A glutamate on one helix of the target, cytochrome c oxidase assembly factor 6 homolog from Panagrolaimomorpha, meets three side chains of the starting nanobody at once: one through a salt bridge, one through a hydrogen bond and one through packing. All structures and binding effects described here are computed, and none is measured in the laboratory.

Target sequence: MSSEVGLKNSRKKCYTARDLFLECFERNNESVNNCRLEYKNFEQNCPTSWVEHFIRKYKFDKYKEELKGRGIFTEDEKNVQKS

Starting nanobody: QVQLVESGGALVQPGGSLRLSCAASGFTLPIQVTRWYRQAPGKEREWVAGILLSNGVTSYEDSVEGRFTISRDDARNTVYLQMNSLKPEDTAVYYCAAVVKLRSGVIRTYWGQGTQVTVSS

Folding the sequences together gives this model.
């Protein structure tokens, strides 16, 4: 099994790759094609399920910010996130 | 002060070649990605190519792949764009951008001021 040091180094590489991709993704209007370099790097450094998770989370967080700007979110919806 | 300086832009004939440089100075943290963009008059800035500096992997926009090549000289902190088989539609101001992860963890992009490439008879 991988050591805690090995897991931390692998996680650090994945999170750096994630952050580079998501910055590109936001800057390029959510176009993966215009961020092919960063996406490939993200895929190479993170498990596939994590790549899918982080992109879904990013889109969901953006959707929530849109709803807050429109006044649609209720207090109950916000509290579901905390549990 | 961090600085990116593009150079090498010129007037060239169709079919010609040109090498652009993106020289980085004053960076205290490693550049993660260098990207080239271009902007023609009246158009939005578009991505052209990029290089991941940790491992040298490159990627290109479809219309330039096979004609343009990114390379680097780490000793000079410089990234190059070799442009071959130039066409009039490649006419634009070319910008480099350097992507850095700050100590806070925030991703920051720095831009150069651009270099003009003109391809015409």

Numbering is sequential along each chain, with no antibody scheme. The glutamate is target E23, and its three binder partners are R35 in CDR1 and T109 and I107 in CDR3. Nearby, CDR1 rests on target L20, and CDR2 covers target L37. Each mutant is made from and compared with the reference, the best design so far. All changes are in the binder.

## Mutant 1: I107S

Predicted affinity following I107S turns out lower. The isoleucine lies against target D19, L20 and E23, whereas the mutant has no reliable docked position. Serine probably offers too little surface to cover this patch.

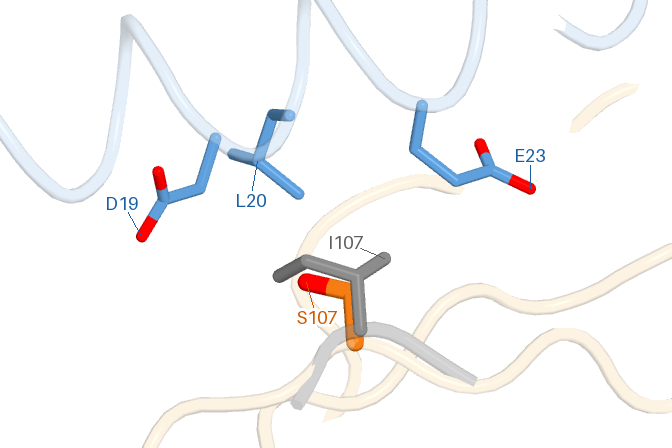
I107S laid onto the earlier pose, with the old side chain gray, the new one orange and target D19, L20 and E23 blue. The close-ups each come from a single predicted structure, whose polar contacts are dashed; the description keeps to bonds found in a majority of the models.

## Mutant 2: S59L+T109S

Once S59L+T109S is made, the modelled interaction is strengthened, and this mutant becomes the reference. L59 keeps serine's contact with target L37 and adds target R36, while S109 retains the hydrogen bond to target E23. Binder Y37 gains a hydrogen bond to target N28, and binder V57 loses its packing against target L37. Leucine's wider reach may help, but neither change is tested alone.

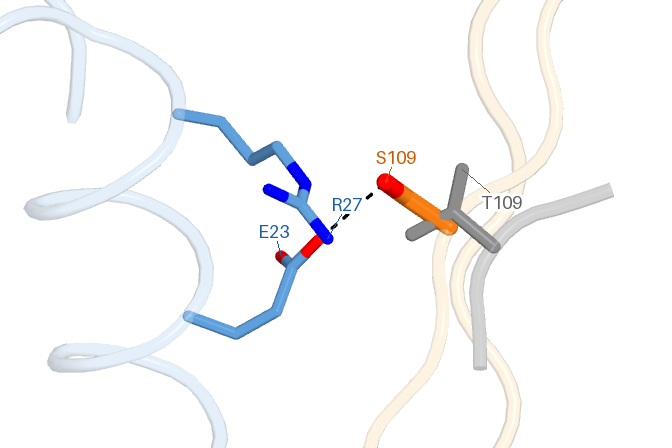
T109S beside target E23 and R27.

## Mutant 3: S109N

If the binder undergoes S109N, its complex is predicted to form far less readily. The serine hydroxyl bonds to target E23; with asparagine, no convincing complex emerges. The longer amide may be unable to reproduce that geometry.

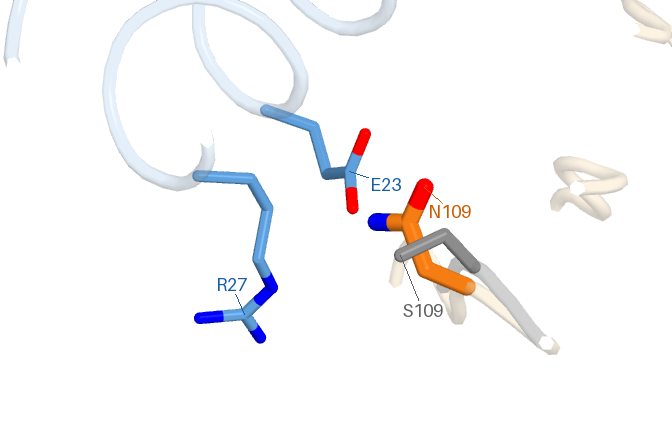
S109N laid onto the earlier pose, with target E23 and R27.

## Mutant 4: V33I

As a result of V33I, computed affinity decreases sharply. Valine sits against target L20, and the mutant cannot be placed with confidence. Isoleucine adds only one carbon, which suggests that this contact has little spare room.

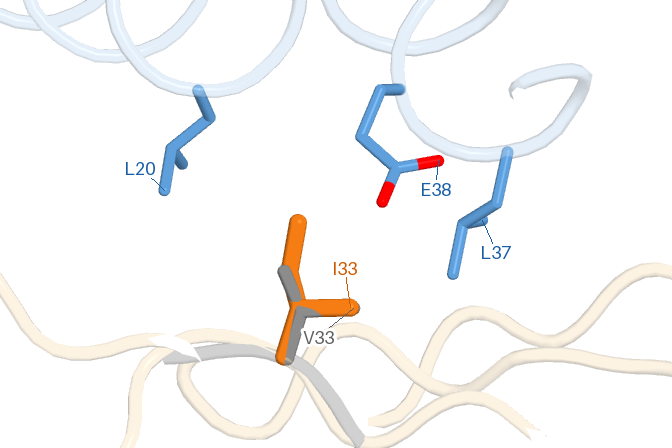
V33I among target L20, L37 and E38.

## Mutant 5: L52K+K101T

Predicted affinity following L52K+K101T turns out much lower, with no dependable binding arrangement. In the reference, L52 rests on target L37 and N41, and K101 hydrogen-bonds to target T16. A charge against the target's leucine is a plausible cost, but the two effects cannot be separated.

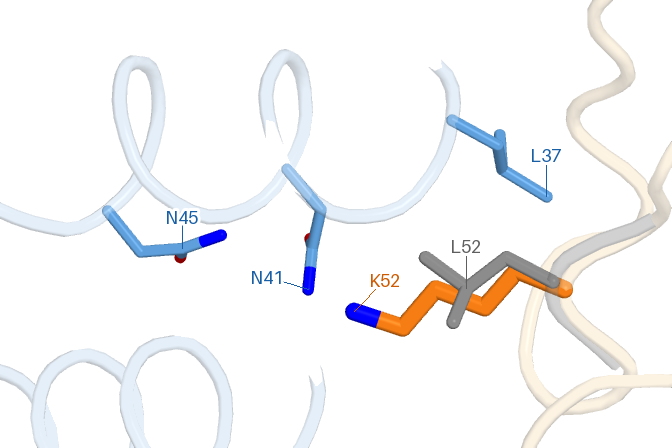
L52K laid onto the earlier pose, with target L37, N41 and N45.

## Mutant 6: G50Y+S109V

Once G50Y+S109V is made, the modelled interaction is severely undermined, and the binder's placement becomes uncertain. G50 only grazes target L37, but a ring there may crowd the interface. Valine, meanwhile, lacks the hydroxyl that bonds to target E23. Either change could contribute.

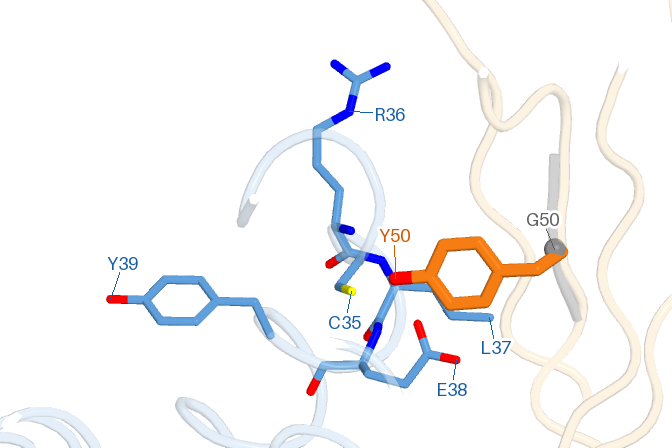
G50Y laid onto the earlier pose, with target C35 through Y39.

## Mutant 7: L59F

With L59F, the complex is expected to form less readily. Phenylalanine contacts target R36 and L37 as leucine does, yet binder Y37 loses its hydrogen bond to target N28. The rigid ring may disturb how the neighboring framework sits.

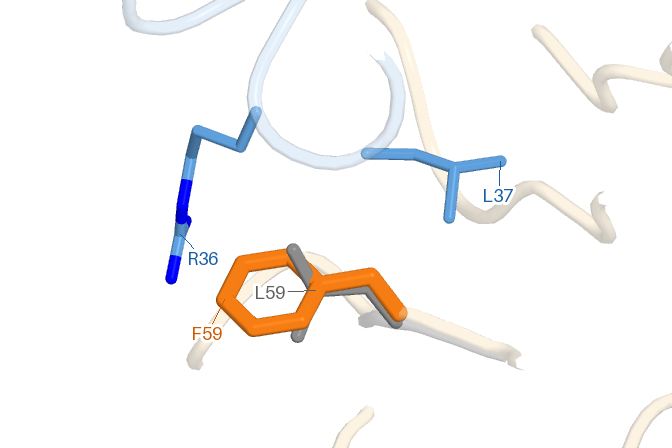
L59F against target R36 and L37.

## Mutant 8: S109D

As a result of S109D, predicted affinity falls steeply, and no trustworthy pose is found. Aspartate replaces a hydrogen-bond donor to target E23 with a negative charge, which the glutamate probably repels.

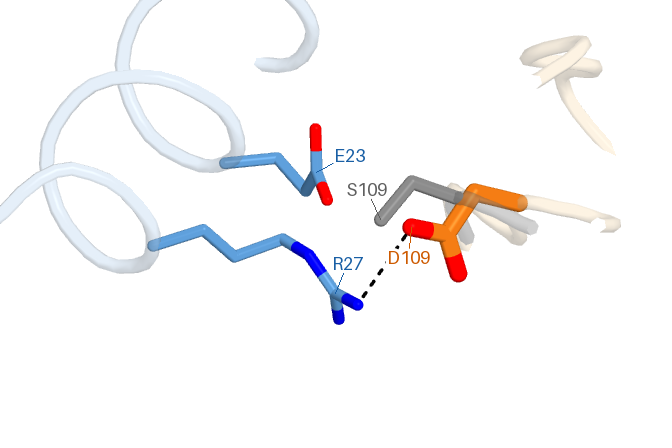
S109D near target E23 and R27.

## Mutant 9: I107Y

Computed affinity following I107Y turns out higher, and the change is carried forward. Tyrosine covers the same target residues, D19, L20 and E23, so the benefit may come partly from adjustments elsewhere. Binder Y37 gains a hydrogen bond to the backbone of target N34, binder L59 reaches target K40, and binder S109 adds a backbone hydrogen bond to target E23. In exchange, binder Q32 leaves target L20, and binder K101 loses its bond to target T16.

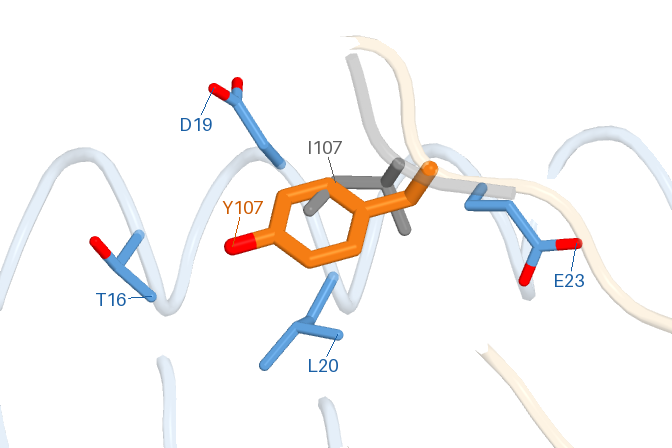
I107Y over target T16, D19, L20 and E23.

## Mutant 10: R35N

Once R35N is made, the predicted interaction is strengthened, giving a new reference. Arginine forms salt bridges with target E23 and E38 and touches target C24. Asparagine instead makes a hydrogen bond to target E38, while binder S109 now packs against target R27.

Salt bridges do not always repay the cost of burying a long, charged side chain. In the starting design, binder R35 also lies near the like charge of target R27, so a compact neutral residue may suit this mixed surface better.

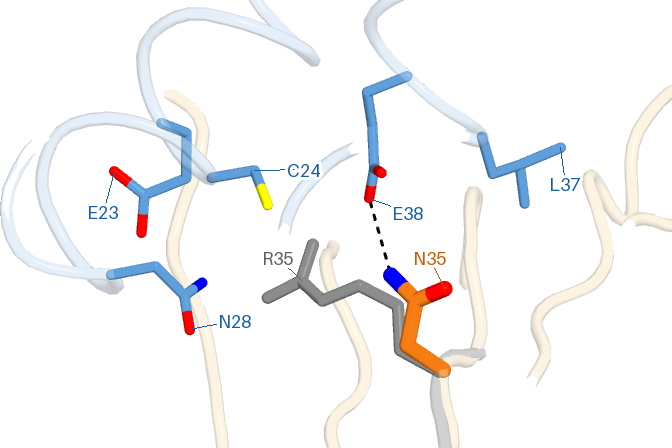
R35N among target E23, C24, N28, L37 and E38.

## Mutant 11: Y107G

If the binder undergoes Y107G, its complex is predicted to form far less readily. Tyrosine spans target D19, L20 and E23, whereas glycine only brushes the glutamate. Binder Q32 returns to target L20, apparently without making up for the missing side chain.

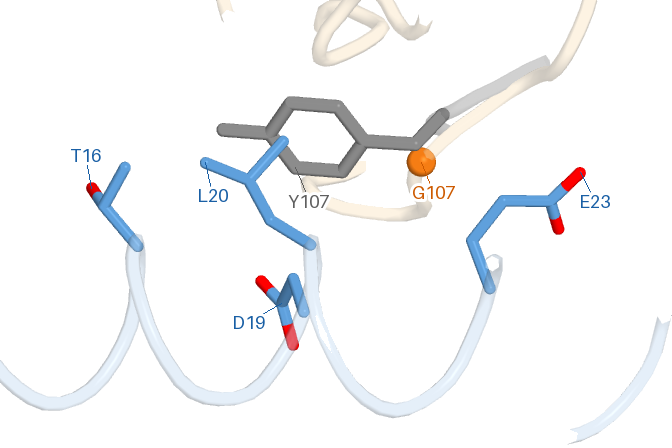
Y107G beside target T16, D19, L20 and E23.

## Mutant 12: S109N

As a result of S109N in the present reference, computed affinity again decreases sharply. The hydrogen bonds to target E23 and the packing against target R27 disappear, and the binder shifts until N109 merely skims target E77. Binder Y37 also loses its hold on target N28. Asparagine thus appears ill suited to both backgrounds.

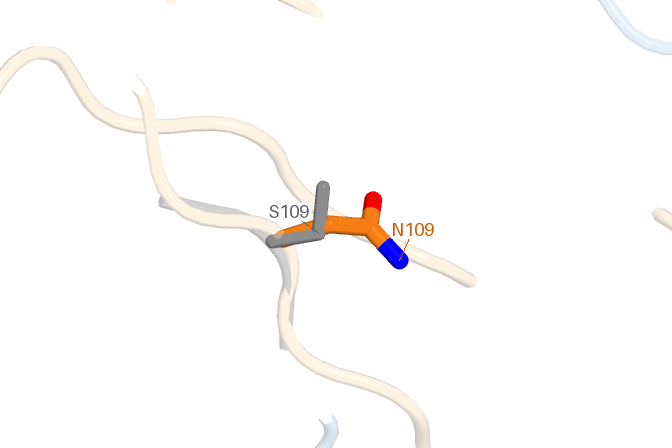
S109N with the old binder laid onto the new pose and no target residue close enough to draw.

## Mutant 13: Y107L

Predicted affinity following Y107L turns out about unchanged, and the reference keeps tyrosine. Leucine still covers target D19, L20 and E23. Binder V99 gains contact with target E23, while binder S109 loses its backbone bond there and binder Y37 no longer packs against target N28. The patch seems to need well-shaped bulk, which need not be aromatic.

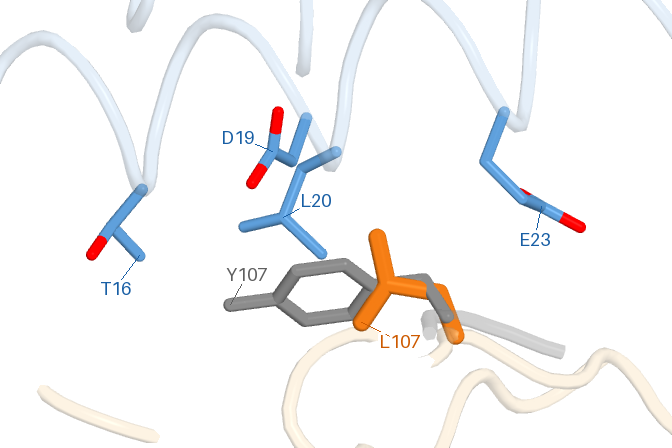
Y107L over target T16, D19, L20 and E23.

## Mutant 14: L52I+V57I

Once L52I+V57I is made, the modelled interaction is undermined. I52 retains leucine's contacts with target L37 and N41, and I57 stays peripheral, grazing target L37 and now Q44. These contacts do not explain the loss or assign it to either change.

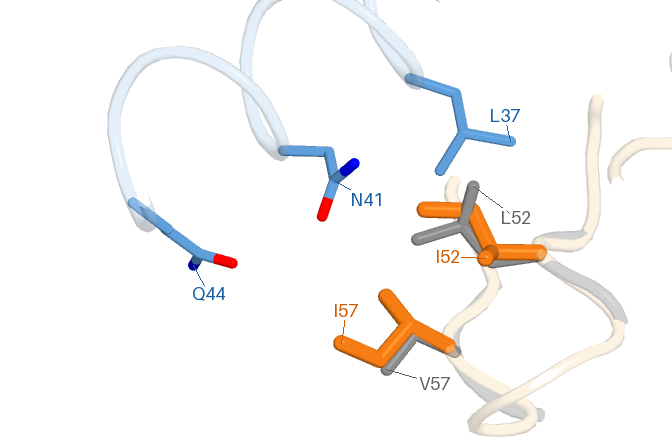
L52I+V57I near target L37, N41 and Q44.

## Mutant 15: N35T

With N35T, the complex is expected to form less readily. The hydrogen bond to target E38 gives way to faint contacts with target R27 and E38, and binder Y37 loses its packing against target N28. Threonine is polar but probably too short to replace the amide.

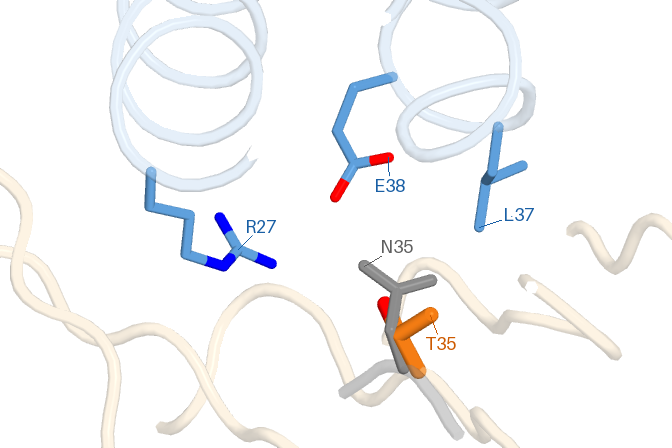
N35T beside target R27, L37 and E38.

## Mutant 16: S109R

As a result of S109R, predicted affinity decreases. Arginine lies against target E23 and R27 and forms a salt bridge with the glutamate, which binder V99 now also touches. Serine's side-chain and backbone hydrogen bonds are lost, however, and charge pairing seems a poor substitute for them.

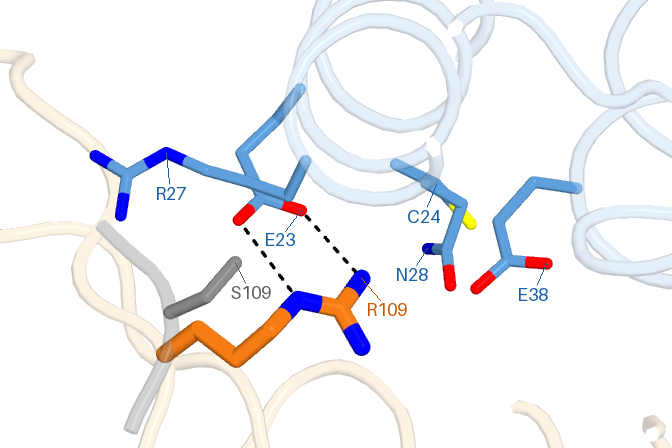
S109R among target E23, C24, R27, N28 and E38.

## Mutant 17: N35H+R108K

Computed affinity following N35H+R108K turns out much lower, with no well-defined complex. In the reference, N35 bonds to target E38, while R108 hardly reaches target E23. This makes histidine the likelier cause, although the pair cannot establish it.

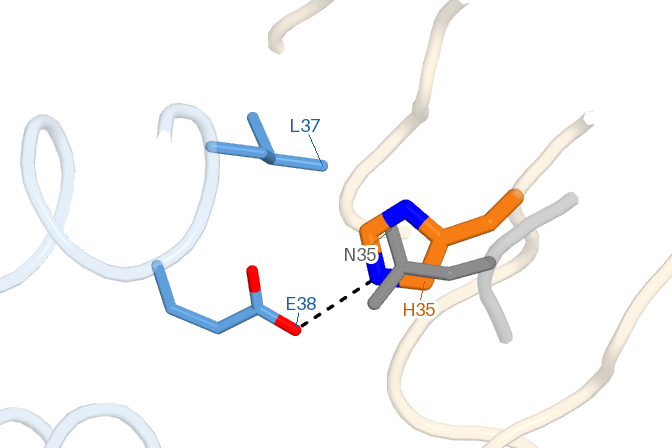
N35H near target L37 and E38.

## Mutant 18: S109V

Once S109V is made alone, the predicted interaction is weakened. Valine preserves the contact with target R27 but loses the hydrogen bonds to target E23, and binder Y37 disengages from target N28. Small size without a hydroxyl appears insufficient.

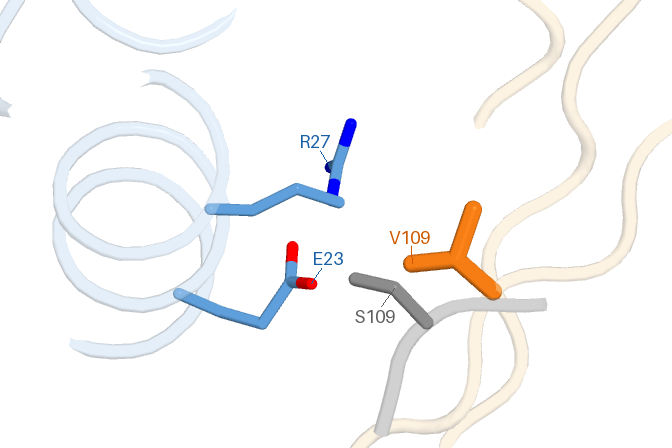
S109V beside target E23 and R27.

## Mutant 19: S109W

If the binder undergoes S109W, its complex is expected to form less readily. Tryptophan spreads across target E23, C24 and R27, but serine's hydrogen bonds vanish, as do the contacts of binder Y37 with target N28. Broader packing apparently cannot compensate.

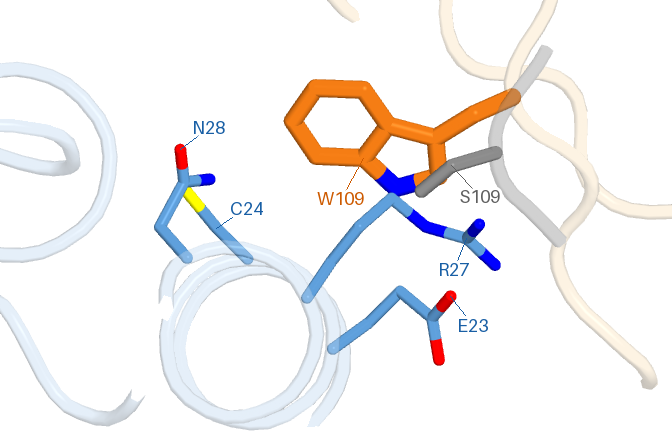
S109W against target E23, C24, R27 and N28.

## What the target wants from a binder

The best design is mutant 10, which carries R35N+S59L+I107Y+T109S. It is predicted to bind far better than the starting nanobody, through a confidently modelled interface.

Final sequence: QVQLVESGGALVQPGGSLRLSCAASGFTLPIQVTNWYRQAPGKEREWVAGILLSNGVTLYEDSVEGRFTISRDDARNTVYLQMNSLKPEDTAVYYCAAVVKLRSGVYRSYWGQGTQVTVSS

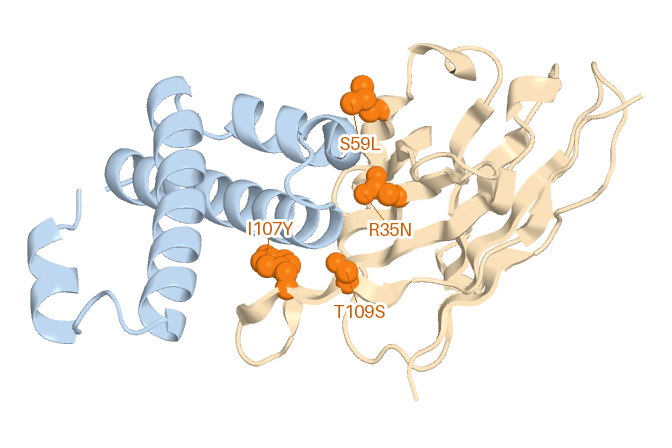
The final complex, with the target pale blue, the binder pale orange and side chains that differ from the start as orange spheres.

Around target E23, the predictions favor a small hydroxyl side chain at binder position 109 and tyrosine or leucine at 107, which also covers target D19 and L20. At binder position 35 they favor asparagine, a neutral partner for target E38, over arginine or threonine.

The target's two leucines are matched by aliphatic side chains: binder V33 on target L20, and binder L52 and L59 on target L37. The framework completes the interface, with binder Y37 and R45 bonding to target N28 and N34, binder W47 lying against target N34 and R36, and binder D62 pairing with target R36. These four binder positions are never varied, but several mutants with lower predicted affinity lose contact between binder Y37 and target N28.

In the binder, the predictions argue against serine or glycine at 107, isoleucine at 33, phenylalanine at 59, and every tested replacement for S109, above all asparagine and aspartate. They favor side chains that fit closely and preserve the hydrogen bonds to target E23, N28 and E38, even at the price of a salt bridge.